Designing a nanobody against a nickel ABC transporter ATP-binding protein

A glutamate on a surface helix sits at the heart of this site on the nickel ABC transporter ATP-binding protein from Paenibacillaceae, with a leucine one turn away. All structures and binding effects described here are computed, not measured.

Target sequence: MSLLVVNQVTKTYGSSGWSRTGKQAGSGVTDVTFQVEPGMCLGILGESGAGKSTLGKIVLGLLPPDSGSVGFQGMDLYRSDRHTRKRLRRDLQVVFQDCYSAVNPRMTVKQIIGEPLRNYERLSAKEEKLVIAELLETVGLATTDMEKMPDQMSGGQLQRVNIARAIALKPKMIVLDEPVSSLDMIVQKQILYHLRELKEKIGLSYLFISHDVLAVNVLSDEVAIIERGRIVETMETAHMFHCVHPASKRIIHG

Starting nanobody: EVQLVESGGGLVQPGGSLTLSCAASGFTVSKAIMAWYRQAPGKKRELVAGILTRGRTLYMDSVKGRFTISRDNAKNSVYLQMNSLRAEDTAVYYCAAYSLSPDGPDYWGQGTLVTVSS

Structure prediction before any mutation:
């Protein structure tokens, strides 16, 4: 069965709309429907302002839609009780674009990656070290990096730390919200290949939100094109250069 | 079906050596964290040694320098070489596998008894 089911989700702000955080009103979404199967990566590809950020927040349980539903592991993300939502949040993690704002700068890498482990599991200090060491190697970092502070790491290294933190609880799904957009092209490619390797090795599923056609082509199994808050075309990534919708052609072919 | 089968336990004198084996079936040992745990009577089960998917090893302090974990991918097996054994090493030793999937440590063996006494 599908791992994530987004069904006819609409969220509108209007031109002068109020957002929950007081931030600039973003683009809304209208009648958005899609699914993510276990072990699959769905790319959400669109230009800035197409509704990608709003959709990401809705999927993460951070912004209730005006209408429609979001199901995760067969349960409604917004209509479940608090106990159930806590359990679902363990299985649904996120990696954000800004790796520096995502971490406490006074924590070591070990503390950053270990924080979810301490909140959800009771591991001995030795067991935690074993798990963190494996996580670091899995994301292409040295196990000796666990004693470093964020200011001793490059942006690419720190994003790898954020990925390790996101996989620490062995989630079913990770929302990747522009995970490489702030990084140089060589580092972007390295991280995208590692994410693809992780999906295959661990059996993770991804919702990959991006404006980058090449990144979507590398990581996604399917792609959904979003424009003006609507999904206009969904296709297998292998066929995305044969897209038919005018918006898809503009975004993919340029 | 995944199985982990330990062997090699027995009675040994202090200062002696023993090699424990863990034969795995139903998965590839190099694709998981493999670990040895032990449980002495009346004590909690504790991690003794681990080997990561890429081959790096980790040990509890009391066994470092005396015990060596290793992996033989051709035999799909993991070993614990125990040297300079002490009475405090007496325990049931368990092989365990940590899957890289979402559900944590998945598999345990039945255990093999190591007794260190004169």
């Amino acid at each position: 069965m599908s791992l994530l089911v987004v069904n006819q989700v609409t969220k509108t702000y209007g031109s002068s709309g109020w957002s929950r955080t007081g931030k600039q009103a973003g683009s809304g979404v209208t009648d958005v429907t899609f699914q993510v199967e276990p072990g699959m990566c769905l790319g959400i590809l669109g230009e800035s302002g197409a509704g990608k950020s709003t959709l990401g927040k809705i999927v993460l349980g951070l912004l209730p839609p005006d209408s429609g539903s979001v199901g995760f592991q067969g349960m409604d993300l917004y209509r479940s009780d608090r106990h159930t939502r806590k359990r679902l949040r363990r299985d649904l993690q996120v990696v954000f674009q800004d790796c520096y704002s995502a971490v406490n700068p006074r924590m070591t890498v070990k503390q950053i990656i270990g924080e979810p482990l301490r909140n959800y599991e009771r591991l001995s200090a030795k067991e935690e070290k074993l798990v963190i060491a494996e996580l670091l190697e899995t994301v292409g970092l040295a196990t000796t990096d666990m004693e470093k502070m964020p200011d001793q790491m490059s942006g690419g290294q720190l994003q790898r730390v954020n990925i390790a933190r996101a996989i620490a609880l062995k989630p079913k799904m990770i929302v990747l919200d522009e995970p490489v957009s702030s990084l140089d092209m060589i580092v972007q490619k390295q991280i995208l290949y590692h994410l693809r390797e992780l999906k295959e090795k661990i059996g993770l599923s991804y919702l990959f939100i991006s404006h980058d056609v090449l990144a979507v082509n590398v990581l996604s199994d399917e792609v959904a094109i979003i424009e003006r808050g609507r999904i206009v075309e969904t296709m297998e990534t292998a066929h995305m250069f044969h897209c038919v919708h005018p918006a898809s052609k503009r975004i993919i072919h340029g | 079906e995944v199985q982990l089968v330990e062997s090699g336990g027995g009675l040994v004198q202090p200062g002696g050596s023993l090699t424990l084996s863990c034969a795995a079936s139903g998965f590839t040992v190099s694709k998981a964290i493999m670990a040895w745990y032990r449980q002495a009577p009346g004590k909690k089960r504790e991690l003794v040694a681990g080997i990561l998917t890429r081959g790096r090893t980790l040990y509890m302090d009391s066994v470092k320098g005396r015990f060596t974990i290793s992996r033989d991918n051709a035999k799909n097996s993991v070993y614990l070489q125990m040297n300079s054994l002490r009475a405090e090493d007496t325990a049931v030793y368990y092989c365990a596998a940590y899957s890289l999937s979402p559900d944590g440590p998945d598999y345990w063996g039945q255990g093999t008894l190591v007794t260190v006494s004169s």

Numbering runs sequentially along each chain, not by an antibody scheme. At the start, that glutamate, target Glu134, meets binder Ile33, Leu52, Thr53 and Leu100, while target Leu130 lies against binder Ile33, Leu47, Leu52, Leu58 and Tyr98. Each trial edits the reference, meaning the best design so far.

1. Is the S99G+P102M variant predicted to retain, exceed or fall short of the binding of the reference? It roughly retains it. In CDR3, Ser99 makes a backbone hydrogen bond to target Lys170, which Gly99 only grazes. Pro102 hardly reaches target Leu169, whereas the long, nonpolar Met102 rests against Val131, Leu169 and Lys170. The added packing may offset the lost bond, but the edits are not separated here, and neither is kept.

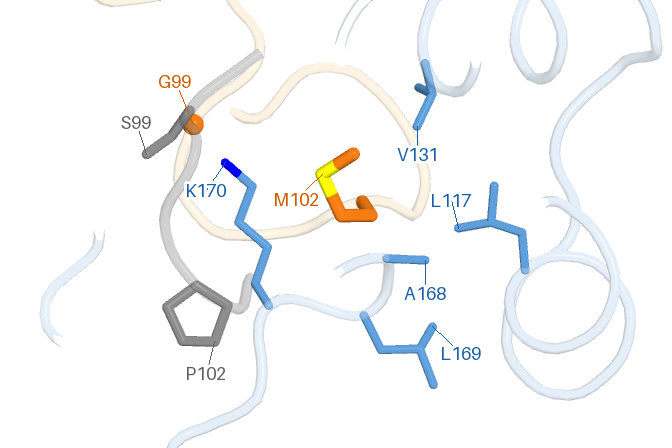
S99G+P102M near target Val131, Leu169 and Lys170, with the old binder laid onto the new pose, old side chains in gray, new ones in orange and target residues in blue. These views use one predicted model apiece and draw its polar contacts as dashes; the text counts only contacts that most of the models share.

2. In your view, is P102V a gain or a loss for predicted binding? Seemingly a gain. This CDR3 position trades proline's faint touch on target Leu169 for valine's packing against target Glu121. Valine offers a compact nonpolar surface and frees the backbone from proline's ring, either of which may help the loop settle. P102V joins the reference.

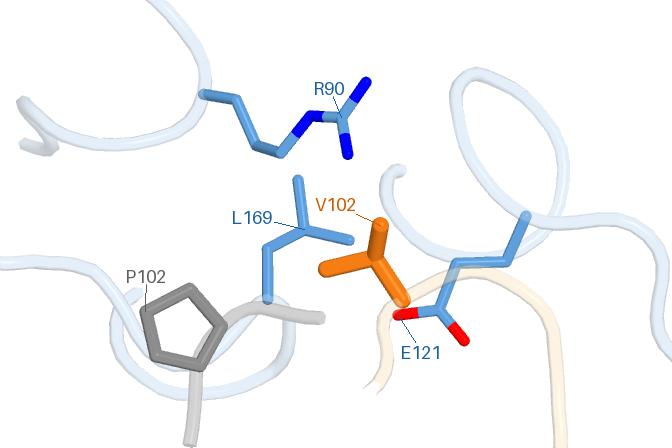
P102V near target Arg90, Glu121 and Leu169, with the old binder laid onto the new pose.

3. What is the net effect on binding when the reference is altered by R56Y? A large predicted loss. Arg56 in CDR2 lies against target Glu137 and Thr143 and forms a salt bridge with the glutamate. The tyrosine variant cannot be placed reliably on the target, so its contacts are unknown. A rigid aromatic ring may fit this polar edge poorly. The edit is dropped.

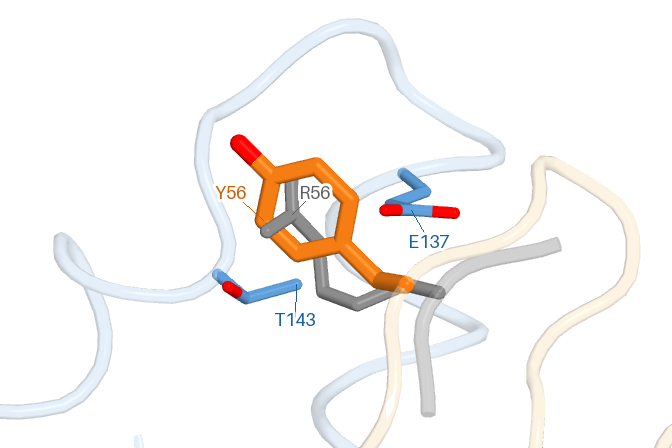
R56Y with target Glu137 and Thr143.

4. Does I33T leave binding unchanged? No, predicted binding goes down sharply. Ile33 in CDR1 nestles against target Leu130 and Glu134. Thr33 still meets Leu130 but exchanges the packing on Glu134 for a hydrogen bond, and binder Leu52 gains contact with target Glu137. The new bond apparently cannot make up for a smaller, more polar side chain in this nonpolar cluster. Ile33 stays.

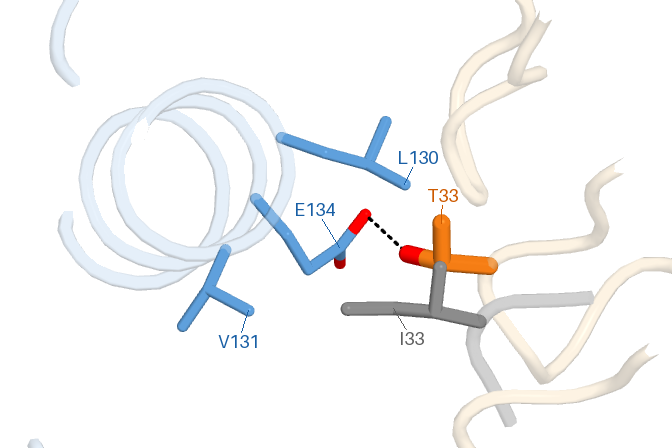
I33T with target Leu130, Val131 and Glu134.

5. Does binding survive R54Y intact? No, it is predicted to weaken greatly. Arg54 in CDR2 leans on target Glu137 and hydrogen-bonds to its backbone. Tyr54 lies against target Glu137 and Thr138 and hydrogen-bonds to Lys201. These contacts look reasonable and do not explain the loss, although a stiff ring may be hard to accommodate here. The reference stands.

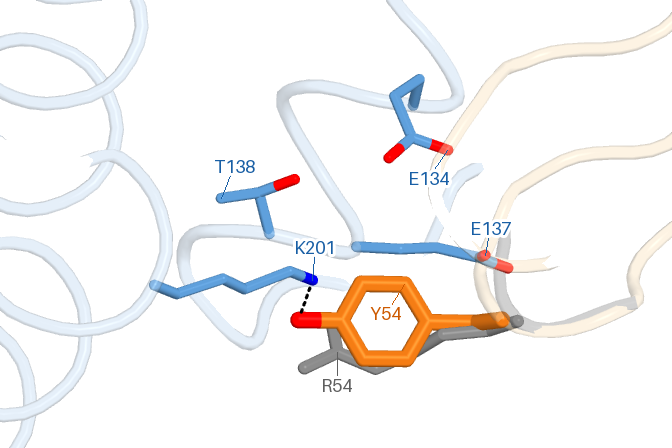
R54Y with target Glu134, Glu137, Thr138 and Lys201.

6. Could you say whether the binder attaches better than before after Y98E+L100Y? No, it is expected to attach far less well. In CDR3, Tyr98 covers target Leu130 and Val131, and Leu100 skims Lys170. The variant adopts a different pose, with Glu98 just reaching target Lys126 and Tyr100 packing against and hydrogen-bonding to target Glu127. An acid may be a poor substitute for a ring on a nonpolar patch flanked by glutamates, but either edit could be responsible. Both are discarded.

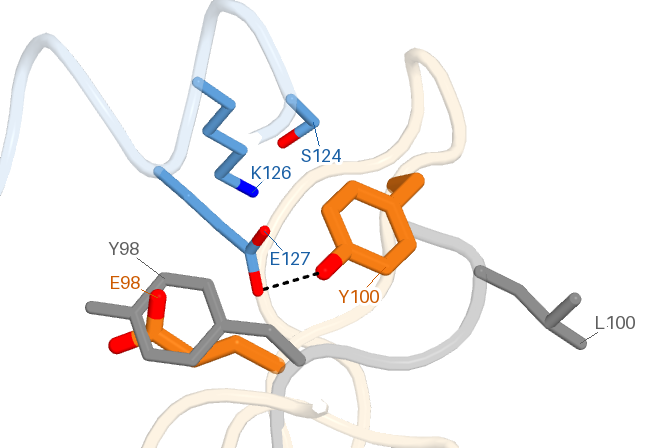
Y98E+L100Y near target Ser124, Lys126 and Glu127, with the old binder laid onto the new pose.

7. Does V102T+P105R retain, exceed or fall short of the reference's modelled binding? It falls short. In CDR3, Val102 rests on target Glu121. Thr102 instead sits among target Pro171, Lys172, Ile202, Gly203 and Leu204, with backbone-mediated hydrogen bonds to Lys172, Ile202 and Gly203. Pro105 brushes target Glu127, while Arg105 finds no lasting partner. Binder Leu100 gains packing on target Glu134, Leu135 and Thr138, but binder Leu58 leaves target Ala133 and binder Tyr98 leaves target Leu130. Those losses may outweigh the gains, though neither edit can be singled out. Neither is kept.

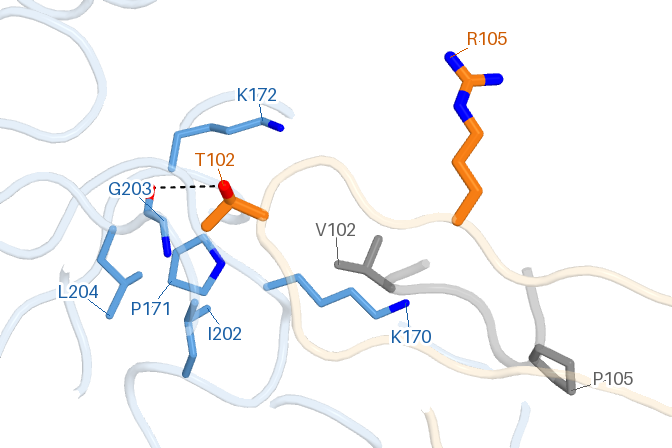
V102T+P105R near target Pro171, Lys172, Ile202, Gly203 and Leu204, with the old binder laid onto the new pose.

8. Would you call R54I a gain or a loss for binding? Seemingly a loss, and a large one in the prediction. Ile54 keeps this CDR2 position against target Glu137 but lacks arginine's hydrogen bond to the backbone there. That small difference need not be the cause. Taken with tyrosine, the result suggests that bulky, largely nonpolar side chains are unwelcome beside this charged residue. Arg54 remains.

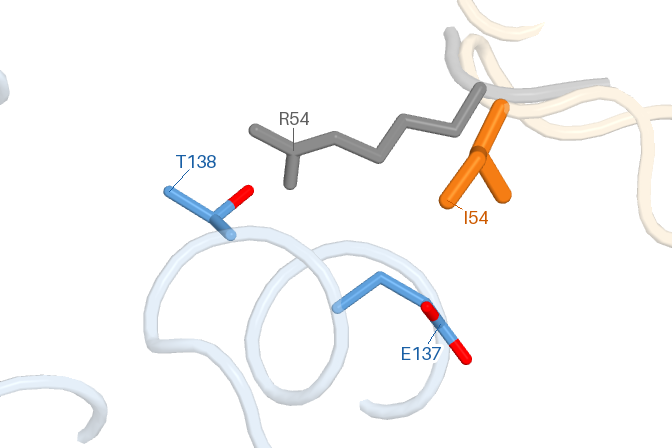
R54I with target Glu137 and Thr138.

9. What is the net effect on binding of giving the reference S99D? Essentially none is predicted. Ser99 in CDR3 hydrogen-bonds through its backbone to target Lys170, whereas Asp99, in a different pose, does so to target Lys126. Backbone bonds require no particular side chain, which may explain the tolerance, although the changed pose makes that uncertain. The edit is not carried forward.

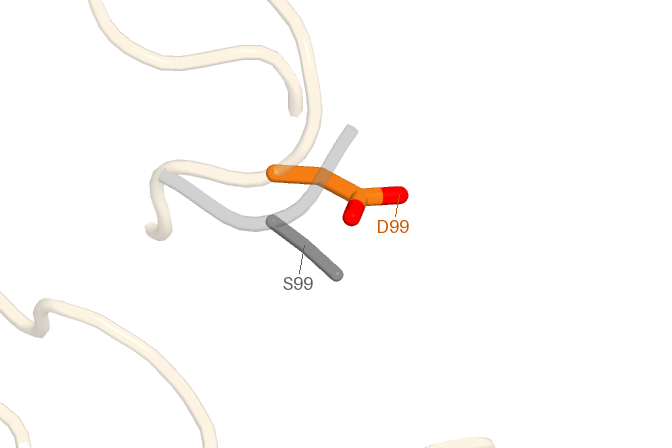
S99D, with the old binder laid onto the new pose and no target residue near enough to draw.

10. Does R56T leave binding unchanged? No, computed binding goes up. CDR2 gives up Arg56's salt bridge to target Glu137 and its packing against Glu137 and Thr143, and Thr56 hydrogen-bonds to Glu137 instead. The salt bridge is evidently dispensable. A short polar side chain may engage the glutamate with less loss of freedom than arginine and less bulk than tyrosine. R56T joins the reference.

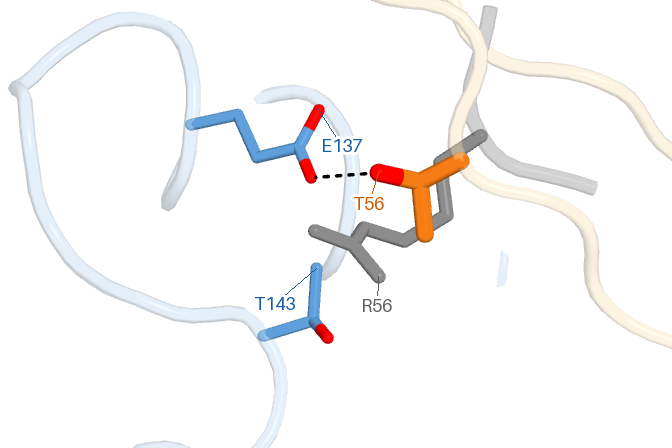
R56T with target Glu137 and Thr143.

11. Does binding survive I33F+G50R intact? No, modelled binding weakens severely. Ile33 in CDR1 fits against target Leu130 and Glu134, and Gly50 in CDR2 lies just within reach of Leu130. No trustworthy pose emerges for the variant. Both edits add bulk around the same leucine, so crowding is plausible, but their shares are unknown. Both are dropped.

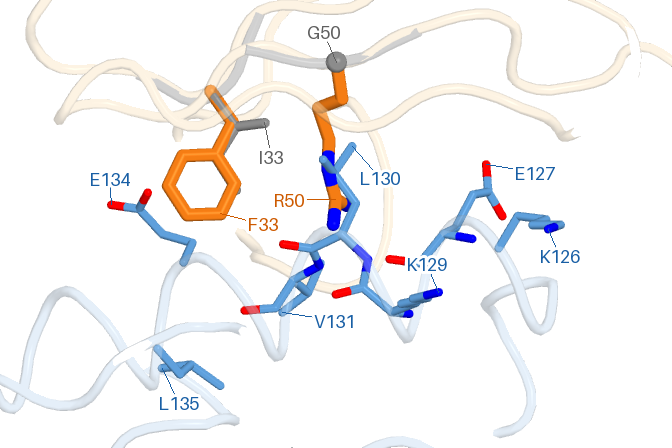
I33F+G50R laid onto the earlier design's pose, near target Glu127, Leu130, Val131 and Glu134.

12. Can you say whether the binder attaches better after Y98R+G104S? Yes, it is predicted to attach better. In CDR3, Tyr98 lies on target Leu130 and Val131. Arg98 keeps the Val131 contact and forms a salt bridge with target Glu121, despite approaching the like charge of Lys170. Gly104 grazes target Leu123, whereas Ser104 makes a backbone hydrogen bond to Lys170. As the pose shifts, binder Leu100 settles onto target Glu134, Leu135 and Thr138, while binder Leu58 and Val102 lose target Ala133 and Leu169, respectively. Charge pairing and a reseated loop may both help, so the credit belongs to the pair. Both edits enter the reference.

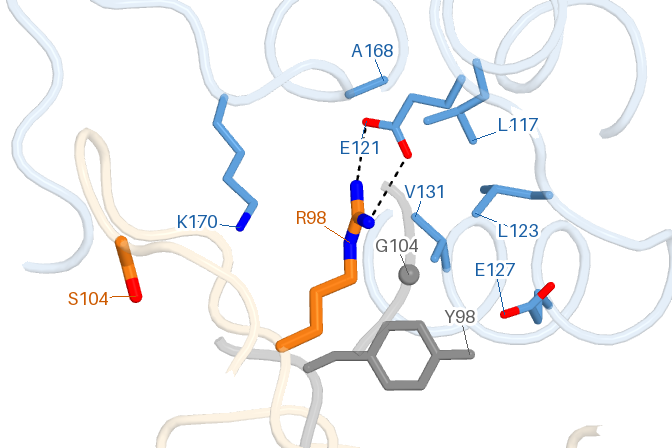
Y98R+G104S with target Glu121, Leu123, Val131 and Lys170.

13. Is S101R expected to retain, exceed or fall short of the reference's binding? It retains it, more or less. Ser101 in CDR3 makes only glancing contact with target Lys170, Lys201 and Ile202. Arg101 hydrogen-bonds to the backbone of Lys201 and rests on Ile202, and binder Val102 picks up Lys170. The cost of ordering a long side chain may cancel these additions. The reference keeps Ser101.

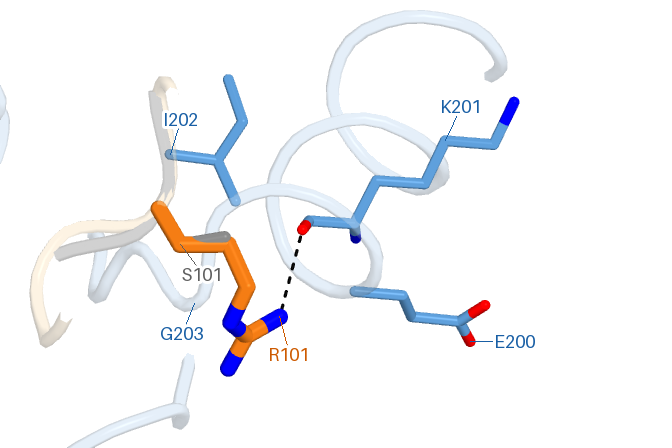
S101R with target Glu200, Lys201, Ile202 and Gly203.

14. Is R54A, in your view, a gain or a loss for computed binding? Seemingly neither; it is a wash. In the current reference, Arg54 of CDR2 simply leans on target Glu137, which Ala54 scarcely reaches. Neither arginine's length nor its charge appears necessary. Tyrosine and isoleucine therefore probably suffer from what they add, though those trials use an earlier reference. The edit is set aside.

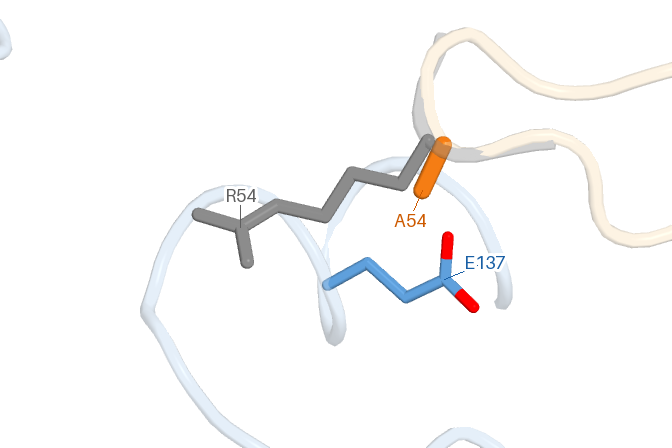
R54A with target Glu137.

15. What is the net effect on binding when the reference receives I33R+G50M? A large net loss is predicted. Ile33 in CDR1 now contacts target Leu130, Val131 and Glu134, with Gly50 in CDR2 at the fringe of Leu130. The variant has no dependable pose from which to read contacts. Arginine could in principle pair with Glu134, but long side chains may overfill this space, and burying a charge is costly. Neither edit is isolated, and neither is kept.

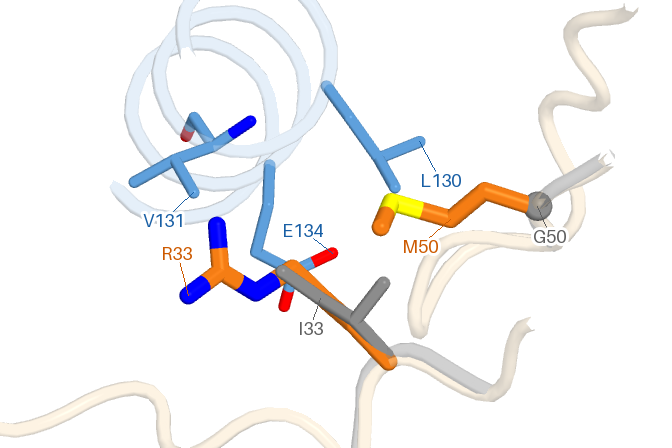
I33R+G50M laid onto the earlier design's pose, near target Leu130, Val131 and Glu134.

16. Does R54K leave binding unchanged? Yes, predicted binding is about the same. Like Arg54, Lys54 in CDR2 lies against target Glu137, and it adds a hydrogen bond to that residue's backbone. Both side chains are flexible and positive, and the bond seems to matter little, in keeping with the alanine result. The reference is unaltered.

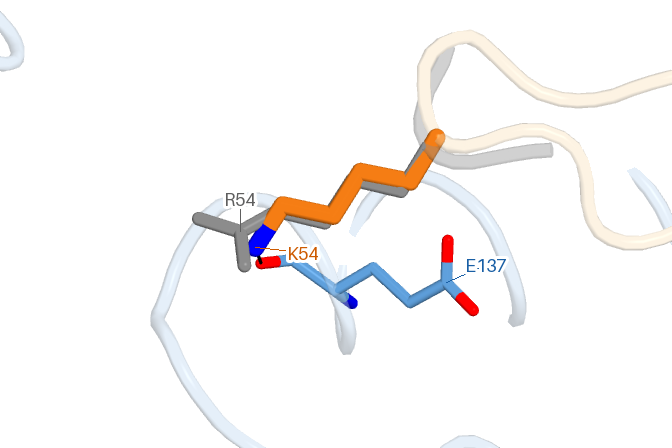
R54K with target Glu137.

17. Does binding survive T53Y intact? No, it is expected to weaken drastically. Thr53 in CDR2 sits against target Glu134 and hydrogen-bonds to it through both backbone and side chain. Tyr53 preserves the packing and backbone bond but loses the side-chain bond, probably because its hydroxyl lies too far out. Binder Arg98 is no longer close to the like charge of target Lys170, but any relief appears insufficient. Thr53 stays.

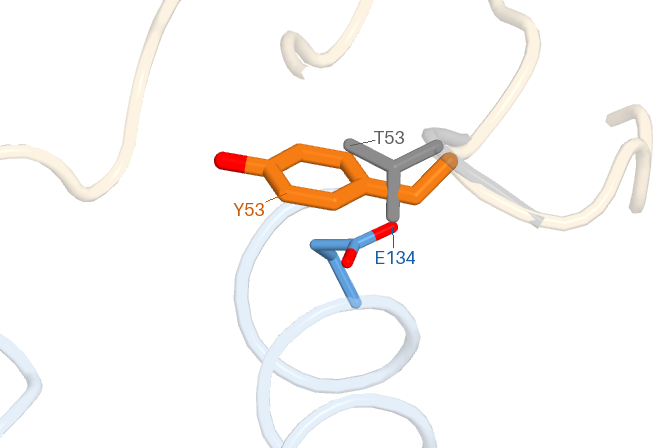
T53Y with target Glu134.

The best design overall carries R56T+Y98R+P102V+G104S. It is predicted to bind far better than the starting nanobody, and its interface is modelled with confidence.

Final nanobody: EVQLVESGGGLVQPGGSLTLSCAASGFTVSKAIMAWYRQAPGKKRELVAGILTRGTTLYMDSVKGRFTISRDNAKNSVYLQMNSLRAEDTAVYYCAARSLSVDSPDYWGQGTLVTVSS

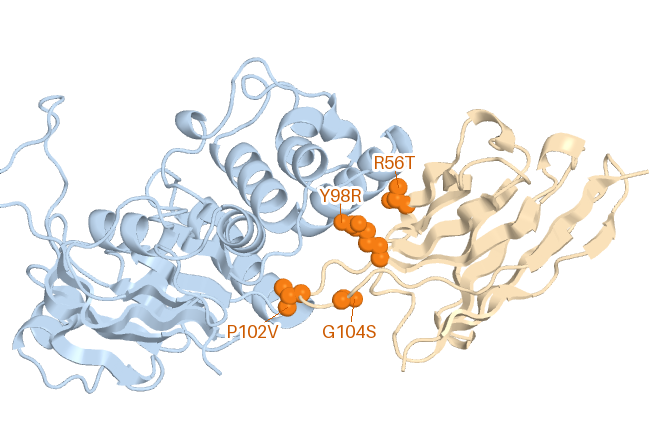
The whole final complex, with the target in pale blue, the binder in pale orange and the side chains that differ from the start as orange spheres.

The predictions favor a snug nonpolar surface around target Leu130, supplied by binder Ile33, Leu47, Leu52 and Leu58. Beside it, they favor short hydroxyl side chains facing the helix's glutamates: binder Thr53 for target Glu134 and binder Thr56 for target Glu137. The framework also pairs Tyr37 with target Glu127 and Asp61 with target Lys126, though no trial tests these.

In CDR3, the favored arrangement combines Arg98, which pairs with target Glu121, and Ser104, whose backbone bonds to target Lys170. Nonpolar Leu100 and Val102 of the binder reach the region around target Ile202, while binder Asp103 and Asp106 form salt bridges with target Lys172 and Lys170, respectively. Binder positions 99 and 101 tolerate the edits tried, and position 54 accepts a small or a flexible, positive side chain.

The predictions argue against tyrosine at binder positions 53, 54 and 56, isoleucine at 54, threonine at 33, and enlarging 33 and 50 together. They also disfavor the pairs Y98E+L100Y and V102T+P105R. Extra contacts alone are a poor guide here, and side chains sized to fit the target's helix appear to matter more.